# A nanobody against a helix and loop of type-4 uracil-DNA glycosylase

A tyrosine sits beside a proline in a helix of a bacterial type-4 uracil-DNA glycosylase, offering a broad ring for packing and a hydroxyl for hydrogen bonding. The target is a repair enzyme that removes uracil from DNA, and the binder was a nanobody.

Target sequence: MIDLSNKVSTCHKCPLAKMRRHVVFGEGDVNSDILLIGEAPGFHEDQRGKPFVGEAGQLLDKILAAINLNRKNLYITNVLKCRPPKNRDPEPYERAACFPILQKQIEIIKPKYILVLGRIAAHVLLNTSRPLSNLRNRVYRKYGALMVITYHPAALLRNANLKRDTWEDVQVFQKCFSGTYNGDVIDLDNL

Starting nanobody: DVQLVESGGGSVQAGGSLRLSCAASGRDVDFYHMAWFRQAPGKEREFVVAINLKDGSTSYADSVKGRFTISVDNAKDTVYLQMNSLKPEDTAVYYCAASVRDRRTREFHLYWGLGTQVTVSS

The predicted pose of the binder on its target:
């Protein structure tokens, strides 16, 4: 993990490298069974070089605490390691340029459980364009892990009506890592 | 219904040149970016170059800057990659990719061609 982080700290694999202040590689326990994947760095993440440190990150910490998780005991990263200008959505080719870094992180961590935060992360990981509302409320198997998809914490800050669905999704995620989930699993590894 | 078809791959000696083409087609879509990626054996797919089809701006990976040039023929809906001063490390399968907006859903998608092999001998 350290060698990959050092290589990525000077990454120029896409045009965002010219606009970022800091690479936001990821943070946490490399040996954790649990991996959280968001979309891209925002303003505060870009300034500090750390994922989920703004208002959305603070809300995420409360959500994790509610399901008995601590960010220190899991790994957190984004699909993109560099901030898009003015927080615009990343272009599909920018996602594709950065995605191999995330694939290597998954291979190193070998998580058993993945929580996917937001539309962009879900679209990249599932290779789909379907609305997030059609992708949540399910458990997937991908990369040898149980994967749950929910709304990004930043979306909850803008629309509190999403909080109920998000709470349901993270409770399903808690059942997964607690070993008590007994529902359907959509197997994406054997397609 | 997006289709990307690459051509122009082949074998060349180090220091030589090749020109790749990517013919793009699609119904009820808008093409926003065209890009080239490459994948060497045992390595991950990596970004090479992109062109913004709306304003013509380009972005190159540092490893190819000054040697590769992307261009567009709007009359033929074709993107070209001129590859000069080729090196053995440029050996890879080259993939055309497109960032495409569906006019109905307004969602962006990424489409890939099947790839074309480029082999550079020392």
């Amino acid at each position: 993990m350290i060698d990959l982080s050092n290589k990525v700290s000077t990454c120029h694999k896409c045009p965002l490298a010219k606009m970022r202040r800091h690479v936001v590689f990821g943070e946490g326990d490399v040996n954790s069974d649990i991996l959280l994947i968001g979309e891209a760095p925002g303003f505060h993440e870009d300034q500090r070089g750390k994922p989920f440190v703004g208002e959305a990150g603070q809300l995420l910490d409360k959500i994790l605490a509610a399901i008995n998780l601590n960010r220190k005991n899991l790994y957190i990263t984004n699909v993109l390691k560099c901030r898009p200008p003015k927080n615009r959505d990343p272009e599909p080719y920018e996602r594709a340029a950065c995605f191999p870094i995330l694939q290597k992180q998954i291979e190193i961590i070998k998580p058993k459980y993945i929580l996917v935060l937001g539309r962009i992360a879900a679209h990249v990981l599932l290779n789909t364009s379907r609305p997030l509302s059609n992708l949540r409320n399910r458990v997937y198997r991908k990369y040898g892990a149980l994967m749950v998809i929910t709304y990004h914490p930043a979306a909850l800050l803008r629309n509190a009506n999403l909080k109920r669905d998000t709470w349901e999704d993270v409770q399903v995620f808690q059942k997964c890592f607690s070993g008590t989930y007994n529902g359907d699993v959509i197997d994406l590894d054997n397609l | 219904d997006v289709q990307l078809v690459e051509s122009g791959g082949g074998s060349v000696q180090a220091g030589g040149s090749l020109r790749l083409s990517c013919a793009a087609s699609g119904r009820d879509v808008d093409f926003y970016h065209m890009a080239w990626f490459r994948q060497a054996p045992g390595k991950e797919r990596e970004f090479v170059v992109a062109i913004n089809l709306k304003d013509g701006s380009t972005s190159y990976a540092d490893s190819v800057k000054g040697r590769f040039t992307i261009s567009v023929d709007n009359a033929k809906d074709t993107v070209y990659l001129q590859m000069n001063s080729l090196k053995p490390e440029d050996t890879a399968v080259y993939y055309c990719a497109a960032s495409v907006r569906d006019r109905r859903t307004r969602e962006f998608h990424l489409y890939w061609g099947l790839g074309t092999q480029v082999t550079v001998s020392s």

Every structure and effect here was computed from predicted complexes, and none was measured. At each step, a script made substitutions in the baseline, the best design so far. Numbering is sequential along each chain and follows no antibody scheme.

## CDR1 and CDR3 near the helix

What H33Y in CDR1 did at the first step was reduce predicted binding. The starting nanobody could not be placed reliably on the target, and neither could this variant, so no contacts explained the drop. The baseline kept its histidine.

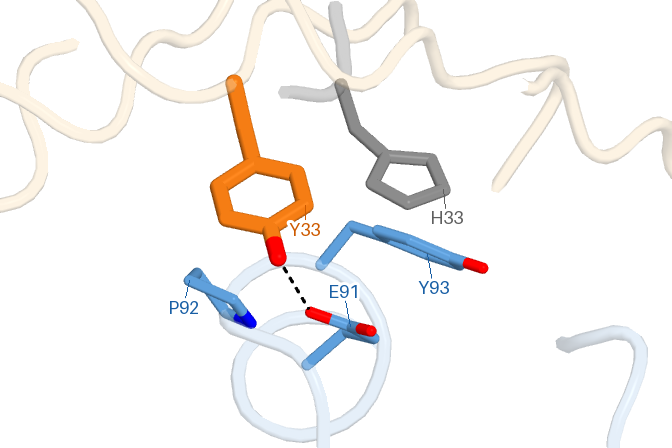
H33Y near the target's E91, P92 and Y93, with the old side chain in gray, the new one in orange and target residues in blue. Here and below, any dashes link polar atoms that lie close in one sampled model; only those that persist from model to model count as bonds in the text.

F108S in CDR3 strengthened predicted binding. The nanobody now settled into a definite position, with its new serine just grazing the target's P92. So slight a contact hardly explained the gain, though shedding a bulky ring may have let the loop approach. F108S entered the baseline.

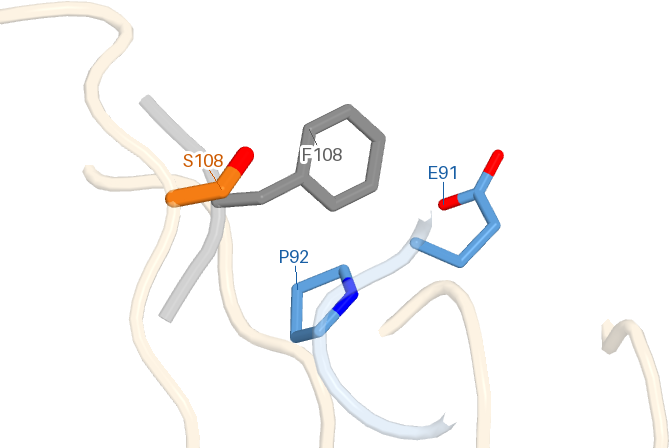
F108S with the target's E91 and P92.

Against that baseline, A35L+H109D was predicted to be far weaker. The binder's A35, in CDR1, had brushed the target's Y93, while its H109, in CDR3, had rested against the target's S129. The variant had no dependable placement and was dropped. Leucine may have crowded the tyrosine, or aspartate may have suited the loop poorly, but the two were not tested apart.

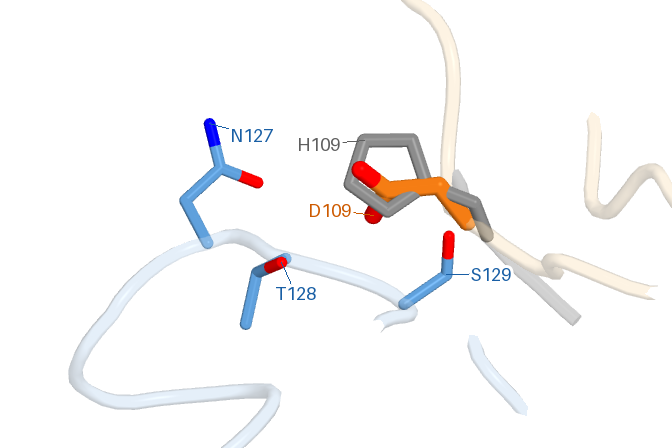
H109D laid onto the earlier design's pose, with the target's N127, T128 and S129.

In this model, H33Y+L110W appeared to leave the nanobody better at binding. Its H33 had lain against the target's E91 and Y93. Tyrosine kept both, reached P92 and added a hydrogen bond to E91. In CDR3, L110 had touched only the target's P92, whereas tryptophan spread over P92, Y93 and A96 and made a backbone hydrogen bond to N127.

Elsewhere, the binder's S59 met the target's Y93, and the backbone of its S108 hydrogen-bonded to the target's S129. Its E107 lost a salt bridge with the target's R119 and came to rest against R130. Large rings plausibly suited the helix's proline, tyrosine and alanine, but neither substitution could take sole credit, especially as H33Y had hurt in the starting background. Both were carried forward.

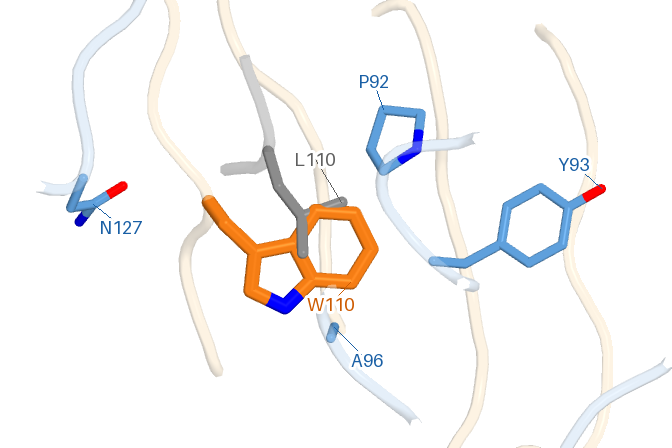
L110W with the target's P92, Y93, A96 and N127.

## CDR3 along the target's loop

The next step, S59G+S108H, sharply weakened predicted affinity. The binder's S59, in CDR2, had touched the target's Y93, and its S108 had held the target's S129 through the backbone. The variant could not be positioned with any certainty and was discarded. Glycine removed a contacting side chain, while histidine restored a ring where losing one had helped, so either could have been responsible.

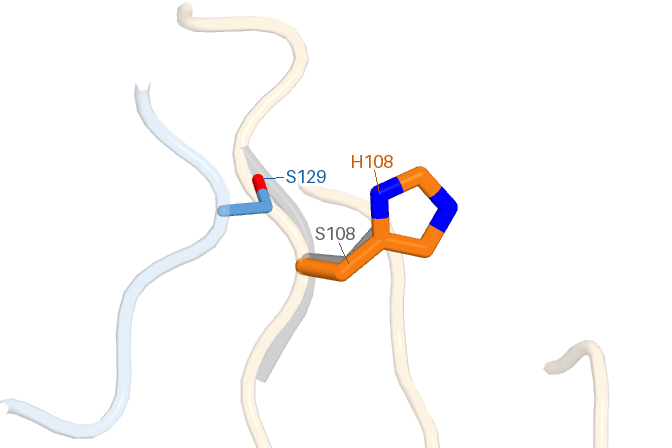
S108H with the target's S129.

With R106K in CDR3, modelled binding stayed about level with the baseline. Arginine and lysine each only skimmed the target's S129, so exchanging these positive side chains probably had little to disturb. Arginine stayed.

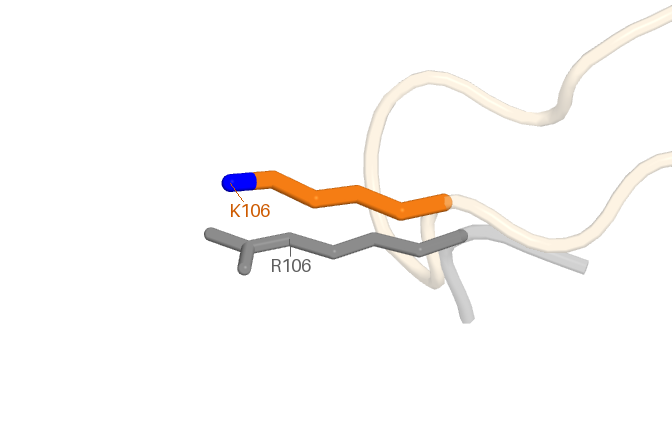
R106K, with no target residue close enough to be drawn.

What E107L did, basically, was leave predicted binding as it was. The binder's glutamate had hydrogen-bonded to the target's T128 and leaned on R130. Leucine kept only the R130 contact, and the binder's F37 also lost touch with the target's Y93. The glutamate's bond was apparently worth little, but the baseline did not change.

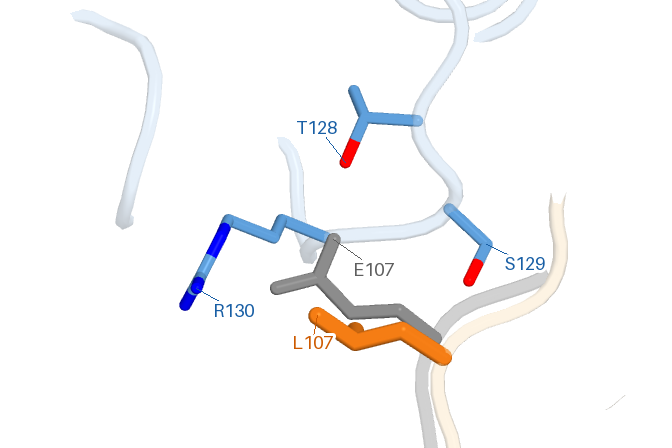
E107L with the target's T128, S129 and R130.

E107D greatly strengthened predicted binding. Aspartate kept the hydrogen bond to the target's T128 and the contact with R130, nestled against T128, and added hydrogen bonds to both the side chain and backbone of S129. Being one carbon shorter than glutamate, it seemed to hold its carboxylate where the loop's hydroxyls and backbone could reach it together. It joined the baseline.

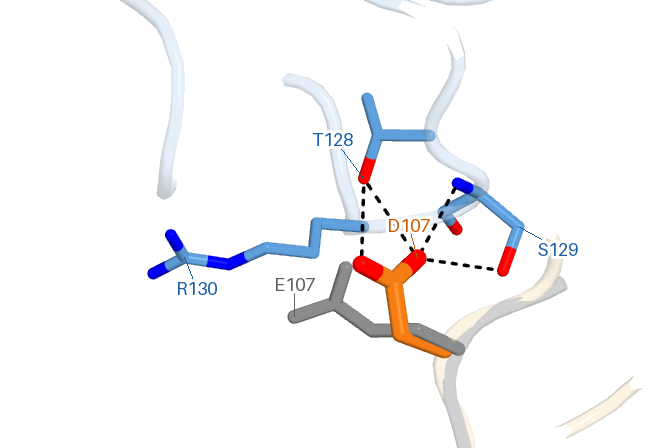
E107D with the target's T128, S129 and R130.

Compared with that design, D107W+H109E+W110N came out far weaker in the prediction. The binder's D107 had bonded to the target's T128 and S129, its H109 to the backbone of N127, and its W110 had covered the helix. No trustworthy arrangement remained. Putting a bulky ring at a polar site and a small amide at a nonpolar one probably suited neither, though the blame could not be divided. None of the three was kept.

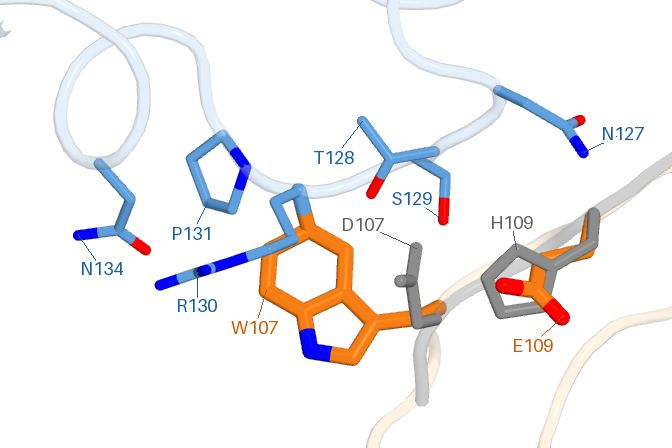
D107W+H109E along the target's N127 to R130, with P131 and N134.

T105S in CDR3 appeared, in this model, to make the nanobody no better or worse at binding. Neither threonine nor serine kept a lasting contact with the target, which fitted the indifference to losing a methyl group. The baseline retained threonine.

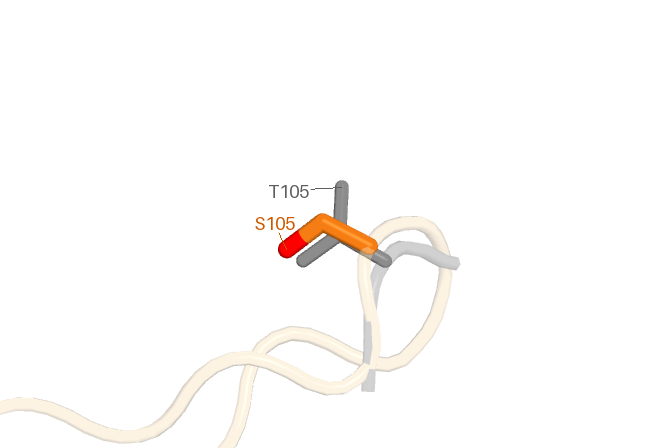
T105S, with no target residue near enough to be drawn.

## The surface around the target's Y93

Y33R+D107L+W110L cut predicted affinity heavily. The binder's Y33 and W110 had both lain over the target's P92 and Y93, and its D107 had gripped the loop at T128 and S129. The variant found no convincing position and was set aside. Leucine at 107 had been harmless in place of glutamate, but here it removed aspartate's richer bonding as both rings were also lost.

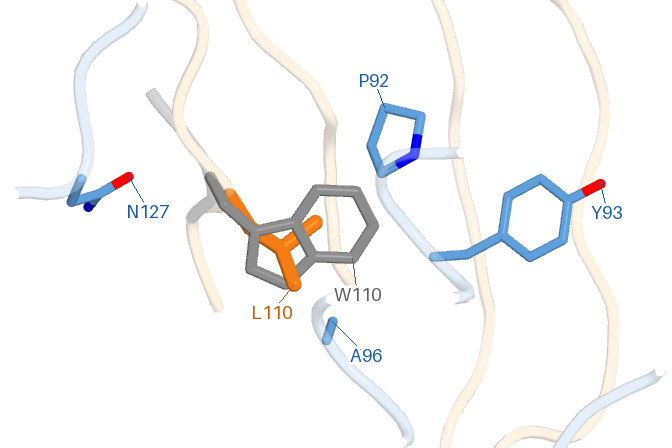
W110L laid onto the earlier design's pose, with the target's P92, Y93, A96 and N127.

With D28T+S59K+T105S, modelled binding improved on the baseline. Binder positions 28, in CDR1, and 105 had no persistent target contact before or after. At 59, serine had reached only the target's Y93, while lysine also lay against P15, presumably using its long hydrocarbon stem. Meanwhile, the binder's S99 lost contact with the target's P92, and its W110 with Y93. Lysine was the likeliest contributor, although it was not isolated, and all three substitutions were carried forward.

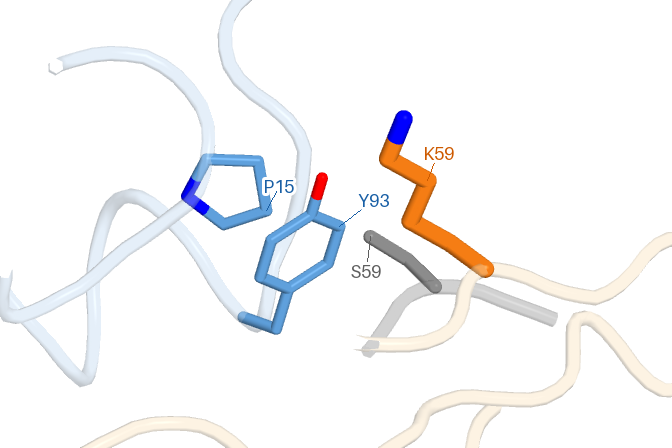
S59K with the target's P15 and Y93.

What Y33F+K59F+R106A did was reduce predicted binding severely. Phenylalanine at binder position 33 lacked the hydroxyl that had bonded to the target's E91. At 59, a rigid ring replaced the flexible chain beside the target's P15 and Y93, while alanine at 106 replaced an arginine that only grazed S129. With no reliable complex to inspect, the cause stayed open, and the baseline stood.

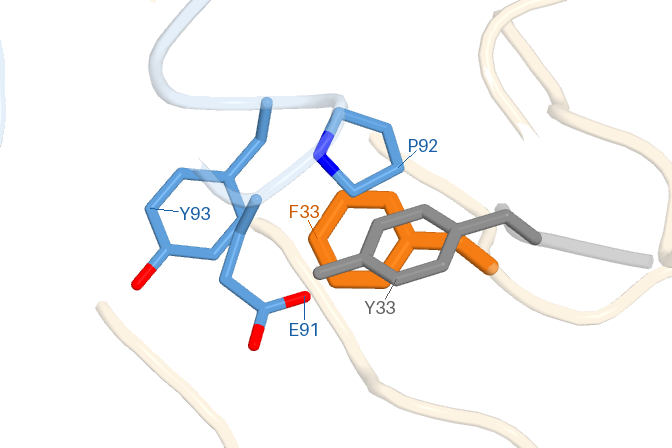
Y33F with the target's E91, P92 and Y93.

A50V in CDR2 greatly weakened predicted binding. Alanine and valine both touched the target's Y93, but the surroundings shifted. The binder's Y33 lost its contact with that tyrosine, its W110 regained one, and its E46 met the target's K13. The branched side chain may have been too large for a snug spot, nudging the ring away from its partners. Alanine stayed.

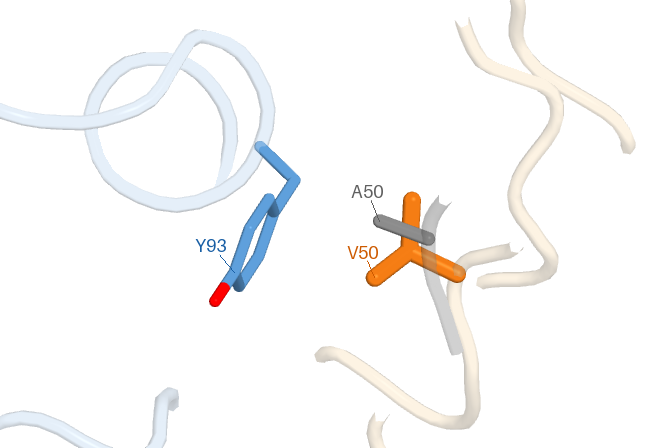
A50V with the target's Y93.

Set against the baseline, K59V was also predicted to be far weaker. Valine still touched the target's P15 and Y93, but the binder's framework lost contacts, E44 with the target's K13 and F47 with its C14. Branching close to the backbone, which neither serine nor lysine has, may have shifted how the nanobody sat. Lysine was retained.

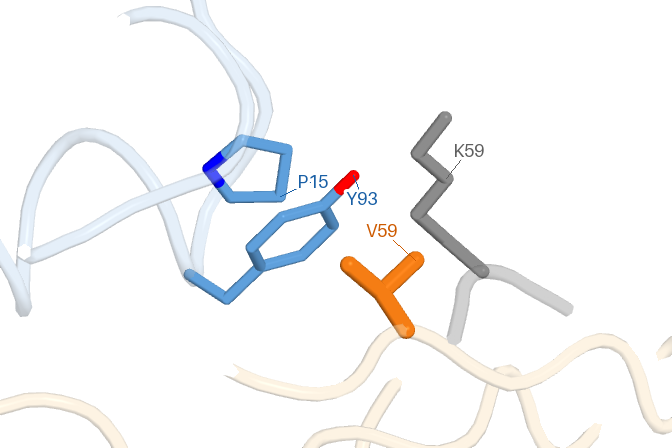
K59V with the target's P15 and Y93.

## CDR3 beside the target's R130

In this model, D107N appeared to leave the nanobody worse at binding. Asparagine preserved the hydrogen bonds to the target's T128 and S129 and still touched R130. It lost the packing against T128 and the salt bridge that aspartate made with R130 in this baseline. Since glutamate had done no better than leucine, charge seemed to pay only with the right reach. Aspartate stayed.

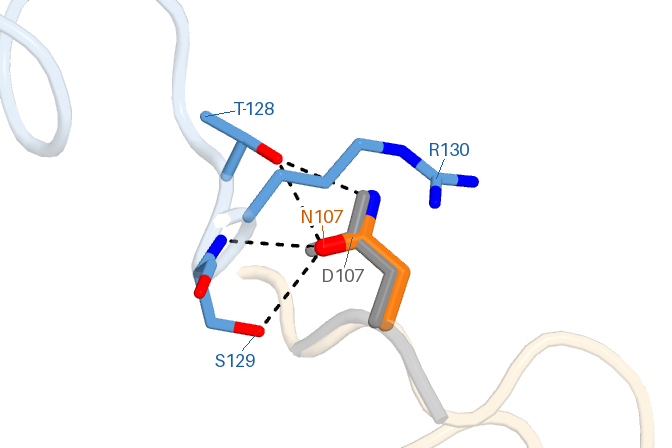
D107N with the target's T128, S129 and R130.

## The whole interface

The best design carried D28T+H33Y+S59K+T105S+E107D+F108S+L110W. It had a confidently modelled interface and was predicted to bind far better than the start.

Final nanobody: DVQLVESGGGSVQAGGSLRLSCAASGRTVDFYYMAWFRQAPGKEREFVVAINLKDGSTKYADSVKGRFTISVDNAKDTVYLQMNSLKPEDTAVYYCAASVRDRRSRDSHWYWGLGTQVTVSS

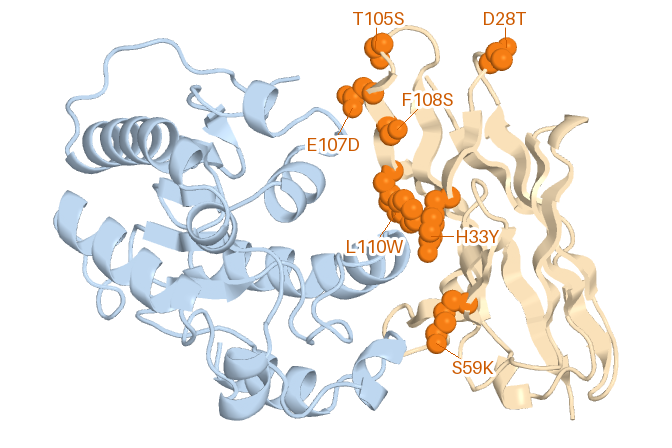
The whole final complex, with the target in pale blue, the binder in pale orange and side chains that differ from the start as orange spheres.

On the target's helix, the predictions favored a close fit around P92, Y93 and A96. That meant tyrosine at binder position 33, bonding to the target's E91, and tryptophan at 110, although these two helped as a pair. They also favored a small alanine at 50 and a long, unbranched lysine at 59 reaching the target's P15.

Along the target's loop from N127 to R130, they favored a short, negative aspartate at binder position 107, a small serine at 108 and a retained histidine at 109.

The framework supplied the rest, though no substitution tested it. The binder's F37, F47 and W112 added aromatic packing, with F47 also bonding backbone to backbone with the target's K13. Its E44 formed salt bridges with the target's K7 and K104, and its D62 with K18.

Binder positions 105 and 106 tolerated conservative swaps. The predictions counted against valine at 50 or 59, a bulky ring at 108, a longer or uncharged residue at 107, and replacing several contacting side chains at once with very different ones.